Target, the UPF0102 protein GCM10007977_022110 from Dactylosporangium: MAESRAMTHHNQIVAGYGERLAGRYLVSQGLVILDRNWLTPRGELDLIARDGPDVVFVEVKTRRSVRYGGPAEAVVPSKARRVRRLALQWLASNDASYRNVRFDVVSILLSRPIAVQHLRGAF

Starting nanobody (VHH), numbered sequentially rather than by an antibody scheme: QVQLVESGGGLAKPGGSLRLSCVATGTVFRINALGWYRQAPGKDRELVAEITRRGSTNYADSVKGRFTISRDDAKNAVYLQMSDLKSEDTAVYYCNIRALIRFGRATFSLIYWGQGTRVTVSS

A model of the two together, with the target as the first chain:
């Protein structure tokens, strides 16, 4: 029980750090962060950003260890469906016009230096 | 938007040769390393060969003396000349490009992967 709770809390800290790094990376690439960690009873959207006229929903994956060099894992279909549905809810509560909706993955490997993969339109 | 396009894979006989090519479409700034990885069925992806920005090369022990990596910066391309092919070289070969960027005080390694090109070596 306590060991399981400690692992869950540690994973949340690592995920939070990865999301902050992903946000900094996206800003460095010219995107504007619109929202972070948008919570609903049915789930969370990690990062929401604007890329020119487009809105981008970004799933962040953070890893500490290493089978070094592999590509970011794909978002499984059930997760992709959930994220798309949450994106519609976010759009409904944010009265702004966007040309397109895009779904990206940003993978963060906590190495030295920090390794980033950005999969535009991944799902 | 950067995409890596591999070509040159296919069927070869033992002792034969193939030349793999990978061309980056779009602009990739501050390339630090270019390389080839491979993944055989049921195995982890492994480094085959890598060439750094300054021209240093690194080869897996299993391919030393048989494979040669090279690059063409004008074409944003990396090549793998494969000679004296063996059945154990059968795998999907993936192009990899690593670029460094700095944002604030942080340095990030941007990682790009190709889709892969299959190499089959059989009698």
């Amino acid at each position: 029980m306590a060991e399981s709770r400690a692992m869950t809390h540690h994973n949340q800290i690592v995920a939070g750090y990865g999301e902050r790094l992903a946000g900094r990376y996206l800003v460095s690439q010219g995107l504007v962060i619109l929202d972070r960690n948008w919570l609903t009873p049915r789930g969370e959207l990690d990062l929401i950003a604007r890329d020119g006229p487009d809105v981008v929903f970004v799933e962040v994956k953070t890893r500490r260890s290493v089978r070094y060099g592999g590509p970011a894992e794909a978002v499984v279909p059930s997760k992709a469906r959930r994220v798309r549905r949450l994106a519609l809810q976010w759009l409904a509560s944010n009265d702004a016009s966007y040309r397109n909706v895009r779904f990206d993955v940003v993978s963060i490997l906590l190495s030295r230096p920090i390794a980033v993969q950005h999969l535009r339109g991944a799902f | 938007q950067v995409q890596l396009v591999e070509s040159g894979g296919g069927l070869a006989k033992p002792g034969g040769s193939l030349r793999l090519s990978c061309v980056a479409t779009g602009t990739v700034f501050r390339i630090n390393a270019l390389g080839w990885y491979r993944q055989a069925p049921g195995k982890d992806r492994e480094l085959v060969a890598e060439i750094t920005r300054r021209g240093s090369t690194n080869y897996a022990d299993s391919v030393k003396g048989r494979f040669t990596i090279s690059r063409d910066d004008a074409k944003n391309a990396v090549y793998l000349q494969m000679s004296d092919l063996k059945s154990e070289d059968t795998a999907v070969y993936y192009c990899n490009i690593r670029a460094l960027i700095r944002f604030g005080r942080a340095t990030f390694s941007l990682i790009y992967w190709g889709q892969g090109t299959r190499v089959t070596v059989s009698s």

The site on the target combines a helical face (Leu21, Arg24, Tyr25, Ser28), a loop running into a strand (Pro113 to Gln117) and a second loop (Tyr68 to Pro71). The nanobody engages it mainly through CDR3, whose Ser109 and Ile111 form backbone hydrogen bonds along target Ile114 and Val116, while its Phe103, Phe108 and Leu110 lie against the helix. Framework residues Arg45 and Trp113 meet the second loop. Nothing here has been measured: the structures and all changes in binding are computed.

## Candidate 1: positions 101 and 103

With p.Ile101Trp/p.Phe103His, predicted affinity is lower than for the starting design. Binder Ile101 originally grazes target Tyr25, Ser28 and Gln29, and binder Phe103 rests against target Arg24 and Ser28. The variant cannot be placed reliably, so crowding of the helix by the large indole is only a possibility.

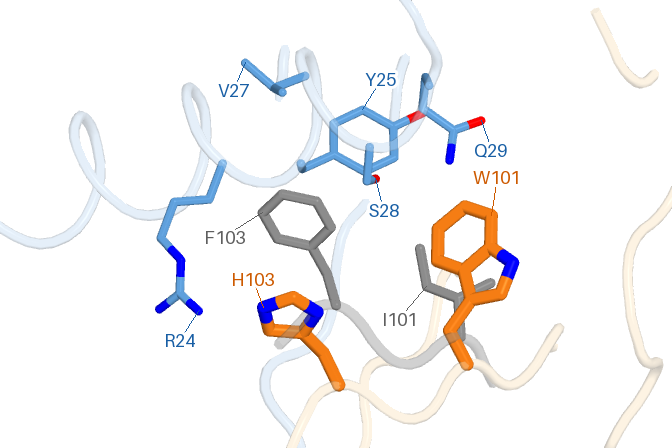
The p.Ile101Trp/p.Phe103His variant is overlaid on the earlier pose, with old side chains gray, new ones orange and target residues, including Arg24, Tyr25 and Ser28, blue. Only one of the repeated predictions is pictured each time, with dashes for its possible hydrogen bonds; only those that persist from model to model count as bonds in the text.

## Candidate 2: positions 105 and 109

The pair p.Arg105Gly/p.Ser109Lys gives a predicted loss. In the starting nanobody, Arg105 has no lasting partner, whereas Ser109 bonds to the target backbone and touches target Ala115. No dependable pose emerges. A long cationic side chain may suit that nonpolar spot poorly, or glycine may loosen CDR3.

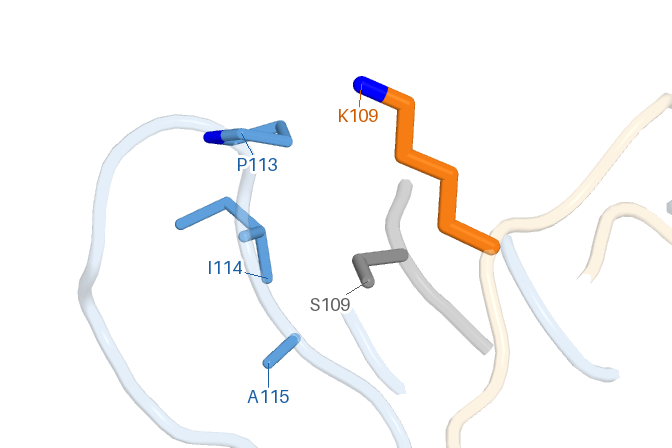
The p.Ser109Lys substitution is overlaid on the earlier pose beside target Pro113, Ile114 and Ala115.

## Candidate 3: position 103

Alone, p.Phe103His leaves predicted affinity about the same, and the starting design is retained. The smaller, more polar ring keeps target Ser28 but gives up Arg24. New contacts may compensate: binder Gln1 hydrogen-bonds to target Arg120, and binder Phe108 reaches target Tyr25. This suggests that the loss in candidate 1 involves its tryptophan.

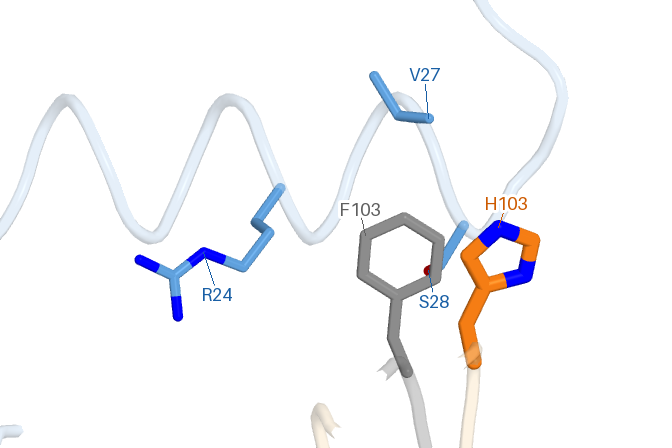
The p.Phe103His substitution appears with target Arg24, Val27 and Ser28.

## Candidate 4: positions 105, 107, 109 and 110

The variant p.Arg105Tyr/p.Thr107Val/p.Ser109Trp/p.Leu110Arg is predicted to bind more weakly. Its new contacts are uncertain. Binder Leu110 normally sits against target Tyr25 and Val116, where an arginine would probably pay a price for shedding water from its charge, but any of the four changes could contribute.

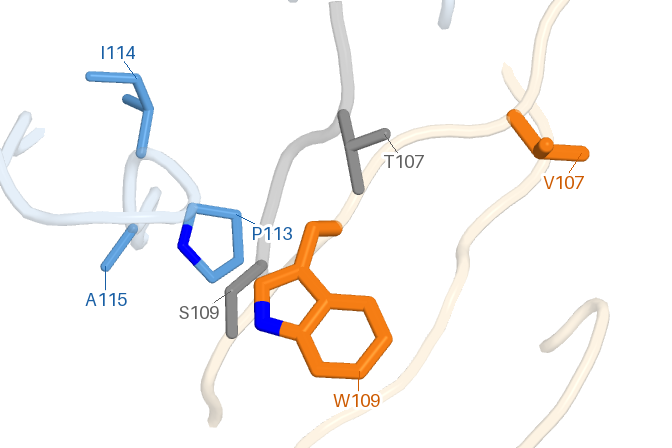
An overlay on the earlier pose shows p.Thr107Val/p.Ser109Trp near target Pro113, Ile114 and Ala115.

## Candidate 5: positions 101, 103, 107 and 110

For p.Ile101Tyr/p.Phe103Gly/p.Thr107Arg/p.Leu110Asp, predicted affinity is lower. Glycine removes the ring that lies on target Arg24 and Ser28, and aspartate puts a carboxylate in place of the leucine facing target Tyr25 and Val116. Poorer hydrophobic contact is a reasonable inference, although there is no trustworthy structure to support it.

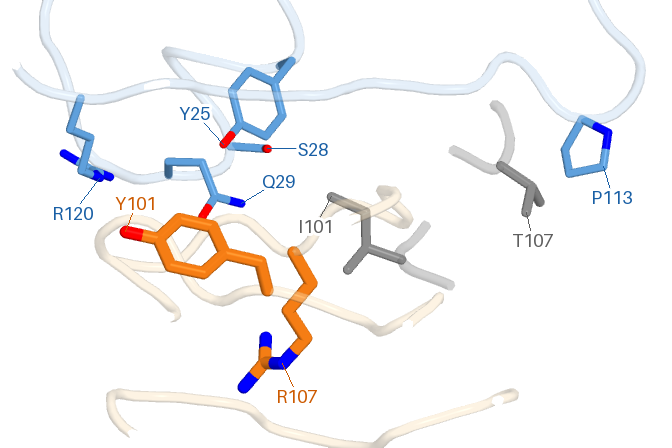
Laid onto the earlier pose, p.Ile101Tyr/p.Thr107Arg is drawn with target Tyr25, Ser28, Gln29 and Pro113.

## Candidate 6: positions 98 and 100

Introducing p.Arg98Phe/p.Leu100Trp brings a predicted loss. Both CDR3 positions are peripheral: Arg98 skims target Tyr68 and Gly69, and Leu100 only just reaches target Pro113. The aromatic replacements might disturb the shape of CDR3, but the variant has no clear binding mode and these faint contacts do not explain the result.

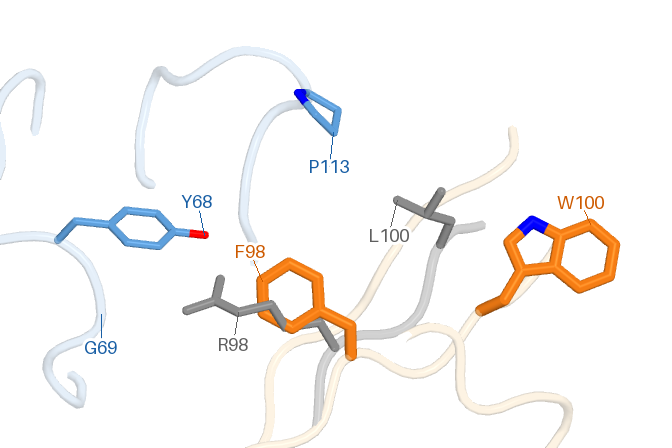
The p.Arg98Phe/p.Leu100Trp pair is superimposed on the earlier pose with target Tyr68, Gly69 and Pro113.

## Candidate 7: position 98

With only p.Arg98Leu, the nanobody is predicted to bind more weakly. Its placement is again uncertain. Since the arginine makes so little contact with target Tyr68 and Gly69, its length or charge may matter indirectly, perhaps by supporting the base of CDR3.

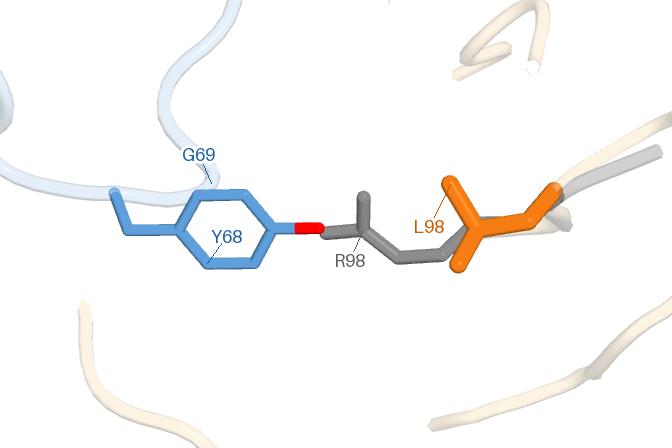
The p.Arg98Leu substitution is laid onto the earlier pose near target Tyr68 and Gly69.

## Candidate 8: positions 100 and 108

After p.Leu100Phe/p.Phe108Trp, predicted affinity is lower. Binder Phe108 occupies a hydrophobic patch formed by target Leu21, Ile114 and Val116. Tryptophan may be too bulky there, though without a credible pose or separate variants its effect cannot be distinguished from that of binder Phe100.

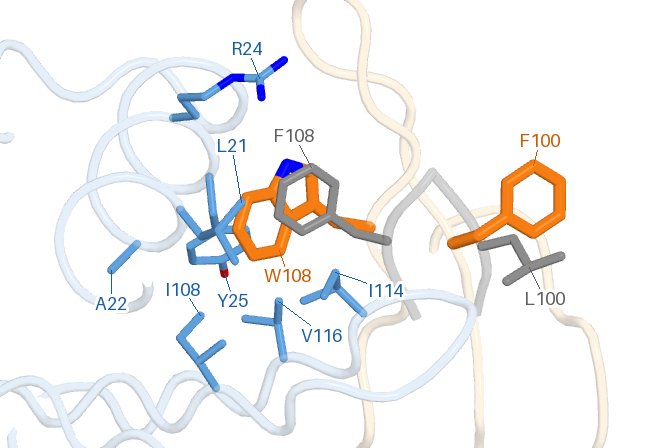
An overlay on the earlier pose shows p.Leu100Phe/p.Phe108Trp with target Leu21, Tyr25, Ile114 and Val116.

## Candidate 9: position 106

The substitution p.Ala106Val produces a large predicted gain and becomes the best design so far. Alanine hardly reaches target Arg24, whereas valine, two carbons larger, settles against it. Arginine has an aliphatic stem and so can offer a nonpolar surface despite its charge.

The neighbours respond too. Binder Thr107 gains a backbone hydrogen bond to target Ile114, and binder Phe108 adds contact with target Arg24 and Tyr25, although binder Ser109 leaves target Ala115. One small branched side chain appears to seat this whole stretch better.

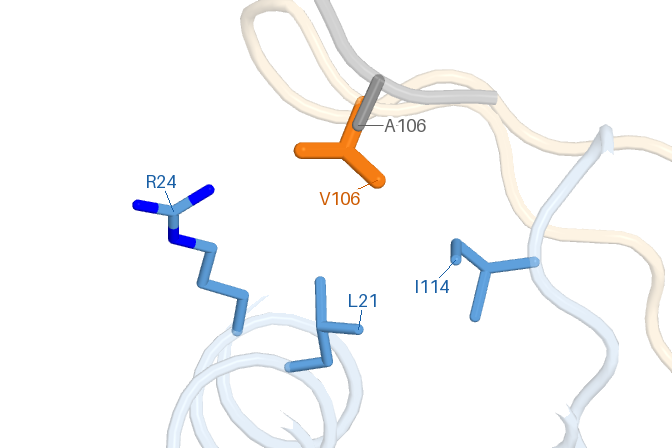
The p.Ala106Val substitution is shown among target Leu21, Arg24 and Ile114.

## Candidate 10: position 111

Made in the Val106 design, p.Ile111Ala gives a predicted loss. Alanine preserves the backbone hydrogen bond to target Val116 but loses the isoleucine's contacts with target Tyr68 and Ala115. Added helix contacts from binder Ile101 and Phe103 do not make up the difference, which suggests that bridging the target's loop and strand matters.

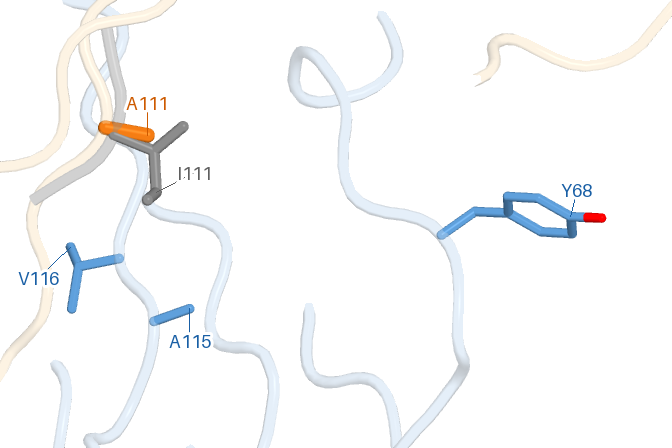
The p.Ile111Ala substitution appears beside target Tyr68, Ala115 and Val116.

## Candidate 11: positions 29 and 108

The variant p.Phe29Tyr/p.Phe108Leu is predicted to bind more weakly than the best design so far. In CDR1, Tyr29 gains a hydrogen bond to target Gln29. Binder Leu108 keeps target Ile114 and Val116 but loses the ring's contacts with Arg24 and Tyr25. Binder Val106 also leaves target Arg24, which binder Phe103 now touches, and the backbone bond from binder Thr107 disappears. These losses may outweigh the new contacts.

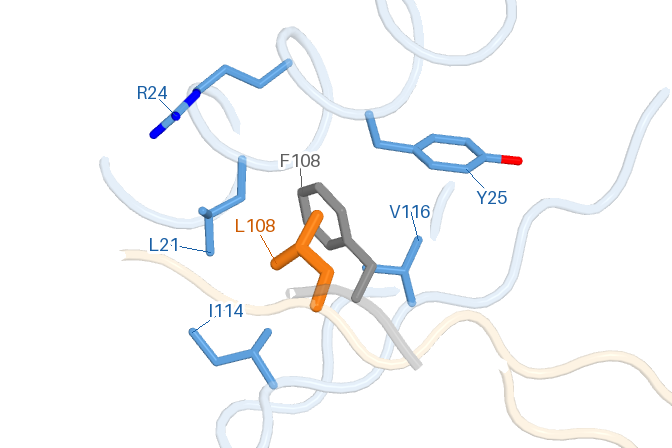
The p.Phe108Leu substitution is drawn with target Leu21, Arg24, Tyr25, Ile114 and Val116.

## Candidate 12: positions 34, 103, 104 and 108

With p.Leu34Met/p.Phe103Leu/p.Gly104Pro/p.Phe108Leu, predicted affinity is higher, and all four substitutions are carried forward. Binder Leu103 lies on target Arg24 instead of Val27 and Ser28, and the backbone of binder Pro104 hydrogen-bonds to the same arginine. Proline may also stiffen the loop. Met34, in CDR1, has no consistent target contact.

Binder Leu108 loses target Arg24 but this time retains Tyr25, along with Ile114 and Val116. Binder Val106 parts from target Arg24, and binder Thr107 from target Pro113 and Ile114. No single change can be credited, and Leu108 has now accompanied both a predicted loss and a predicted gain.

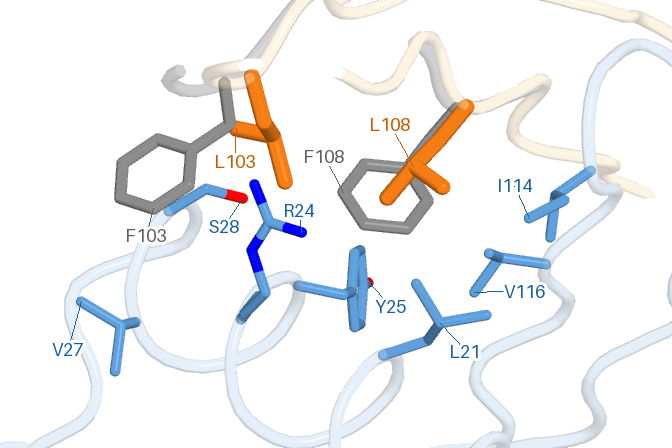
The p.Phe103Leu/p.Phe108Leu pair is shown with target Arg24, Tyr25, Ser28, Ile114 and Val116.

## Candidate 13: position 98

The exchange p.Arg98Lys leaves predicted affinity essentially unchanged and is not adopted. Neither side chain holds a target contact in this design. Set beside candidate 7, the result hints that a long, positively charged residue suits the position, although the backgrounds differ.

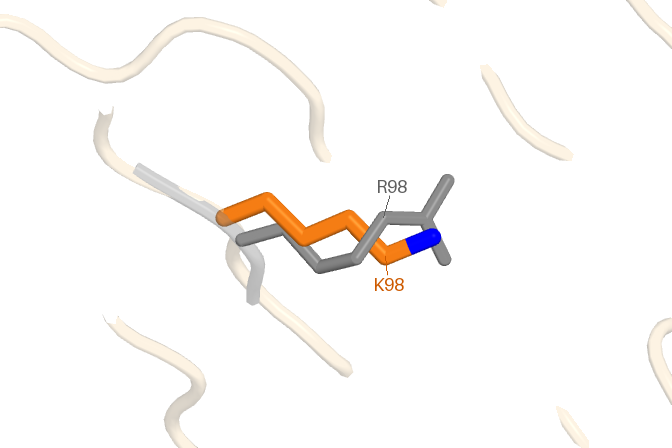
The p.Arg98Lys substitution is shown with no target residue near enough to draw.

## Candidate 14: positions 101 and 110

For p.Ile101Glu/p.Leu110Trp, predicted affinity is far lower. No reliable complex is obtained. Tryptophan may overfill the space that leucine occupies against target Tyr25 and Val116, while glutamate brings a charge to the fringe of the helix contact. Either or both could be responsible.

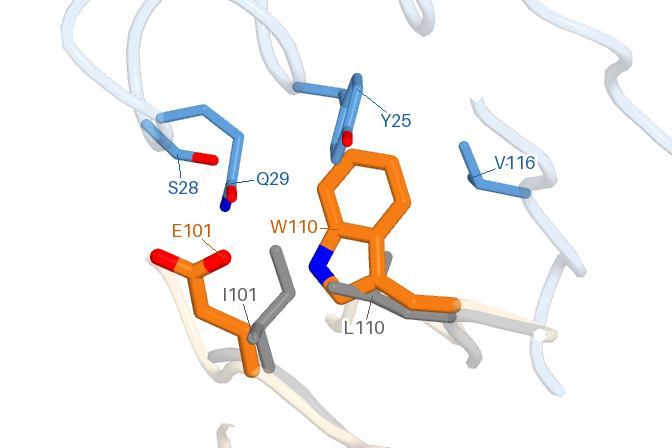
Superimposed on the earlier pose, p.Ile101Glu/p.Leu110Trp appears with target Tyr25, Ser28, Gln29 and Val116.

## Candidate 15: positions 101 and 109

The variant p.Ile101Leu/p.Ser109Met is predicted to bind more tightly and becomes the best design so far. Binder Leu101 brushes the helix just as isoleucine does. Binder Met109 keeps the backbone bonds to target Ile114 and Val116 and adds contact with Pro113, a plausible partner for its flexible, nonpolar side chain. Meanwhile binder Ile111 regains target Tyr68 and binder Leu108 loses target Tyr25. The two substitutions are not tested apart, so the gain belongs to the pair.

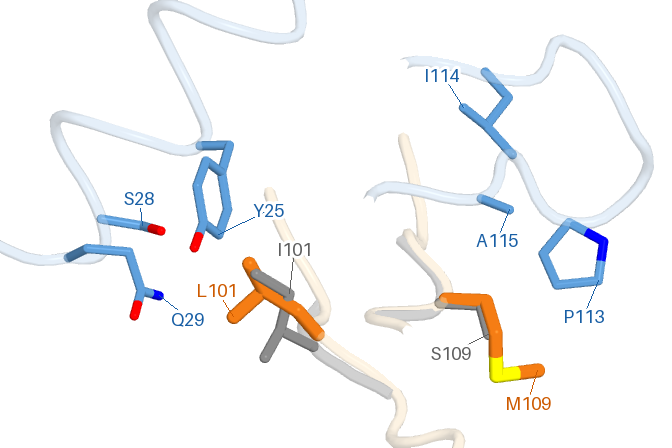
The p.Ile101Leu/p.Ser109Met pair is drawn with target Tyr25, Ser28, Pro113 and Ile114.

## Candidate 16: positions 103 and 111

Applying p.Leu103Val/p.Ile111Leu results in a predicted loss. Binder Val103 still meets target Arg24. Binder Leu111 keeps target Ala115 and the backbone bond to Val116 but loses Tyr68. A salt bridge from binder Asp44 to target Arg67 appears, as does contact between binder Leu101 and target Tyr25. The missing Tyr68 contact echoes candidate 10 and suggests that isoleucine's branching matters, though the valine may share responsibility.

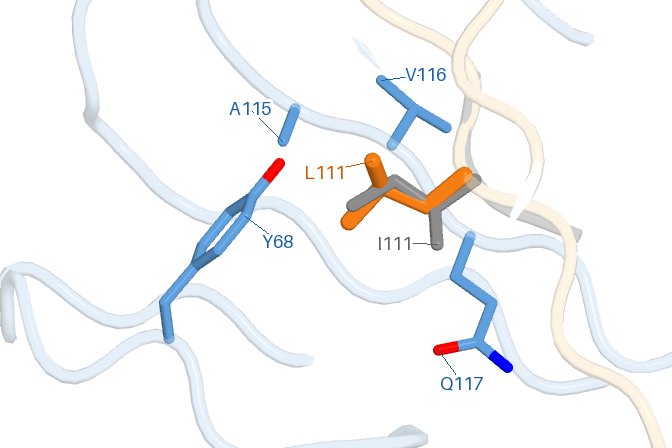
The p.Ile111Leu substitution is shown beside target Tyr68, Ala115, Val116 and Gln117.

## The resulting design

The best design overall is candidate 15: QVQLVESGGGLAKPGGSLRLSCVATGTVFRINAMGWYRQAPGKDRELVAEITRRGSTNYADSVKGRFTISRDDAKNAVYLQMSDLKSEDTAVYYCNIRALLRLPRVTLMLIYWGQGTRVTVSS

It carries p.Leu34Met/p.Ile101Leu/p.Phe103Leu/p.Gly104Pro/p.Ala106Val/p.Phe108Leu/p.Ser109Met. Its predicted affinity is far higher than that of the starting nanobody, and its interface is modelled with confidence.

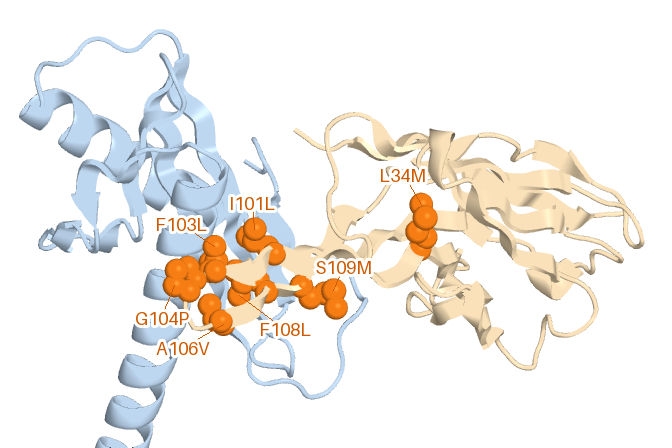
The whole final complex shows the target in pale blue, the binder in pale orange and side chains differing from the start as orange spheres.

## What the target asks of a binder

The predictions favor a CDR3 that pairs its backbone with target Ile114 and Val116 and surrounds those bonds with medium-sized hydrophobic side chains. Binder Leu108 covers both residues, binder Met109 reaches target Pro113, binder Leu110 spans target Tyr25 and Val116, and binder Ile111 links target Tyr68 with Ala115. From the framework, Arg45 and Trp113 rest on target Pro71, and Gln1 bonds to target Arg120.

On the helix, target Arg24 accepts aliphatic contact and a backbone hydrogen bond, supplied by binder Leu103 and Pro104, although binder Arg105 leaves a like charge nearby. Valine at binder position 106 is the only substitution to give a predicted gain by itself, even though its direct contact does not persist.

The predictions argue against trimming binder Ile111 or replacing binder Arg98 with a hydrophobic residue. Less certainly, because the evidence comes from combined substitutions, they also disfavor charges at binder positions 101, 109 and 110, and tryptophan at those positions or at 108.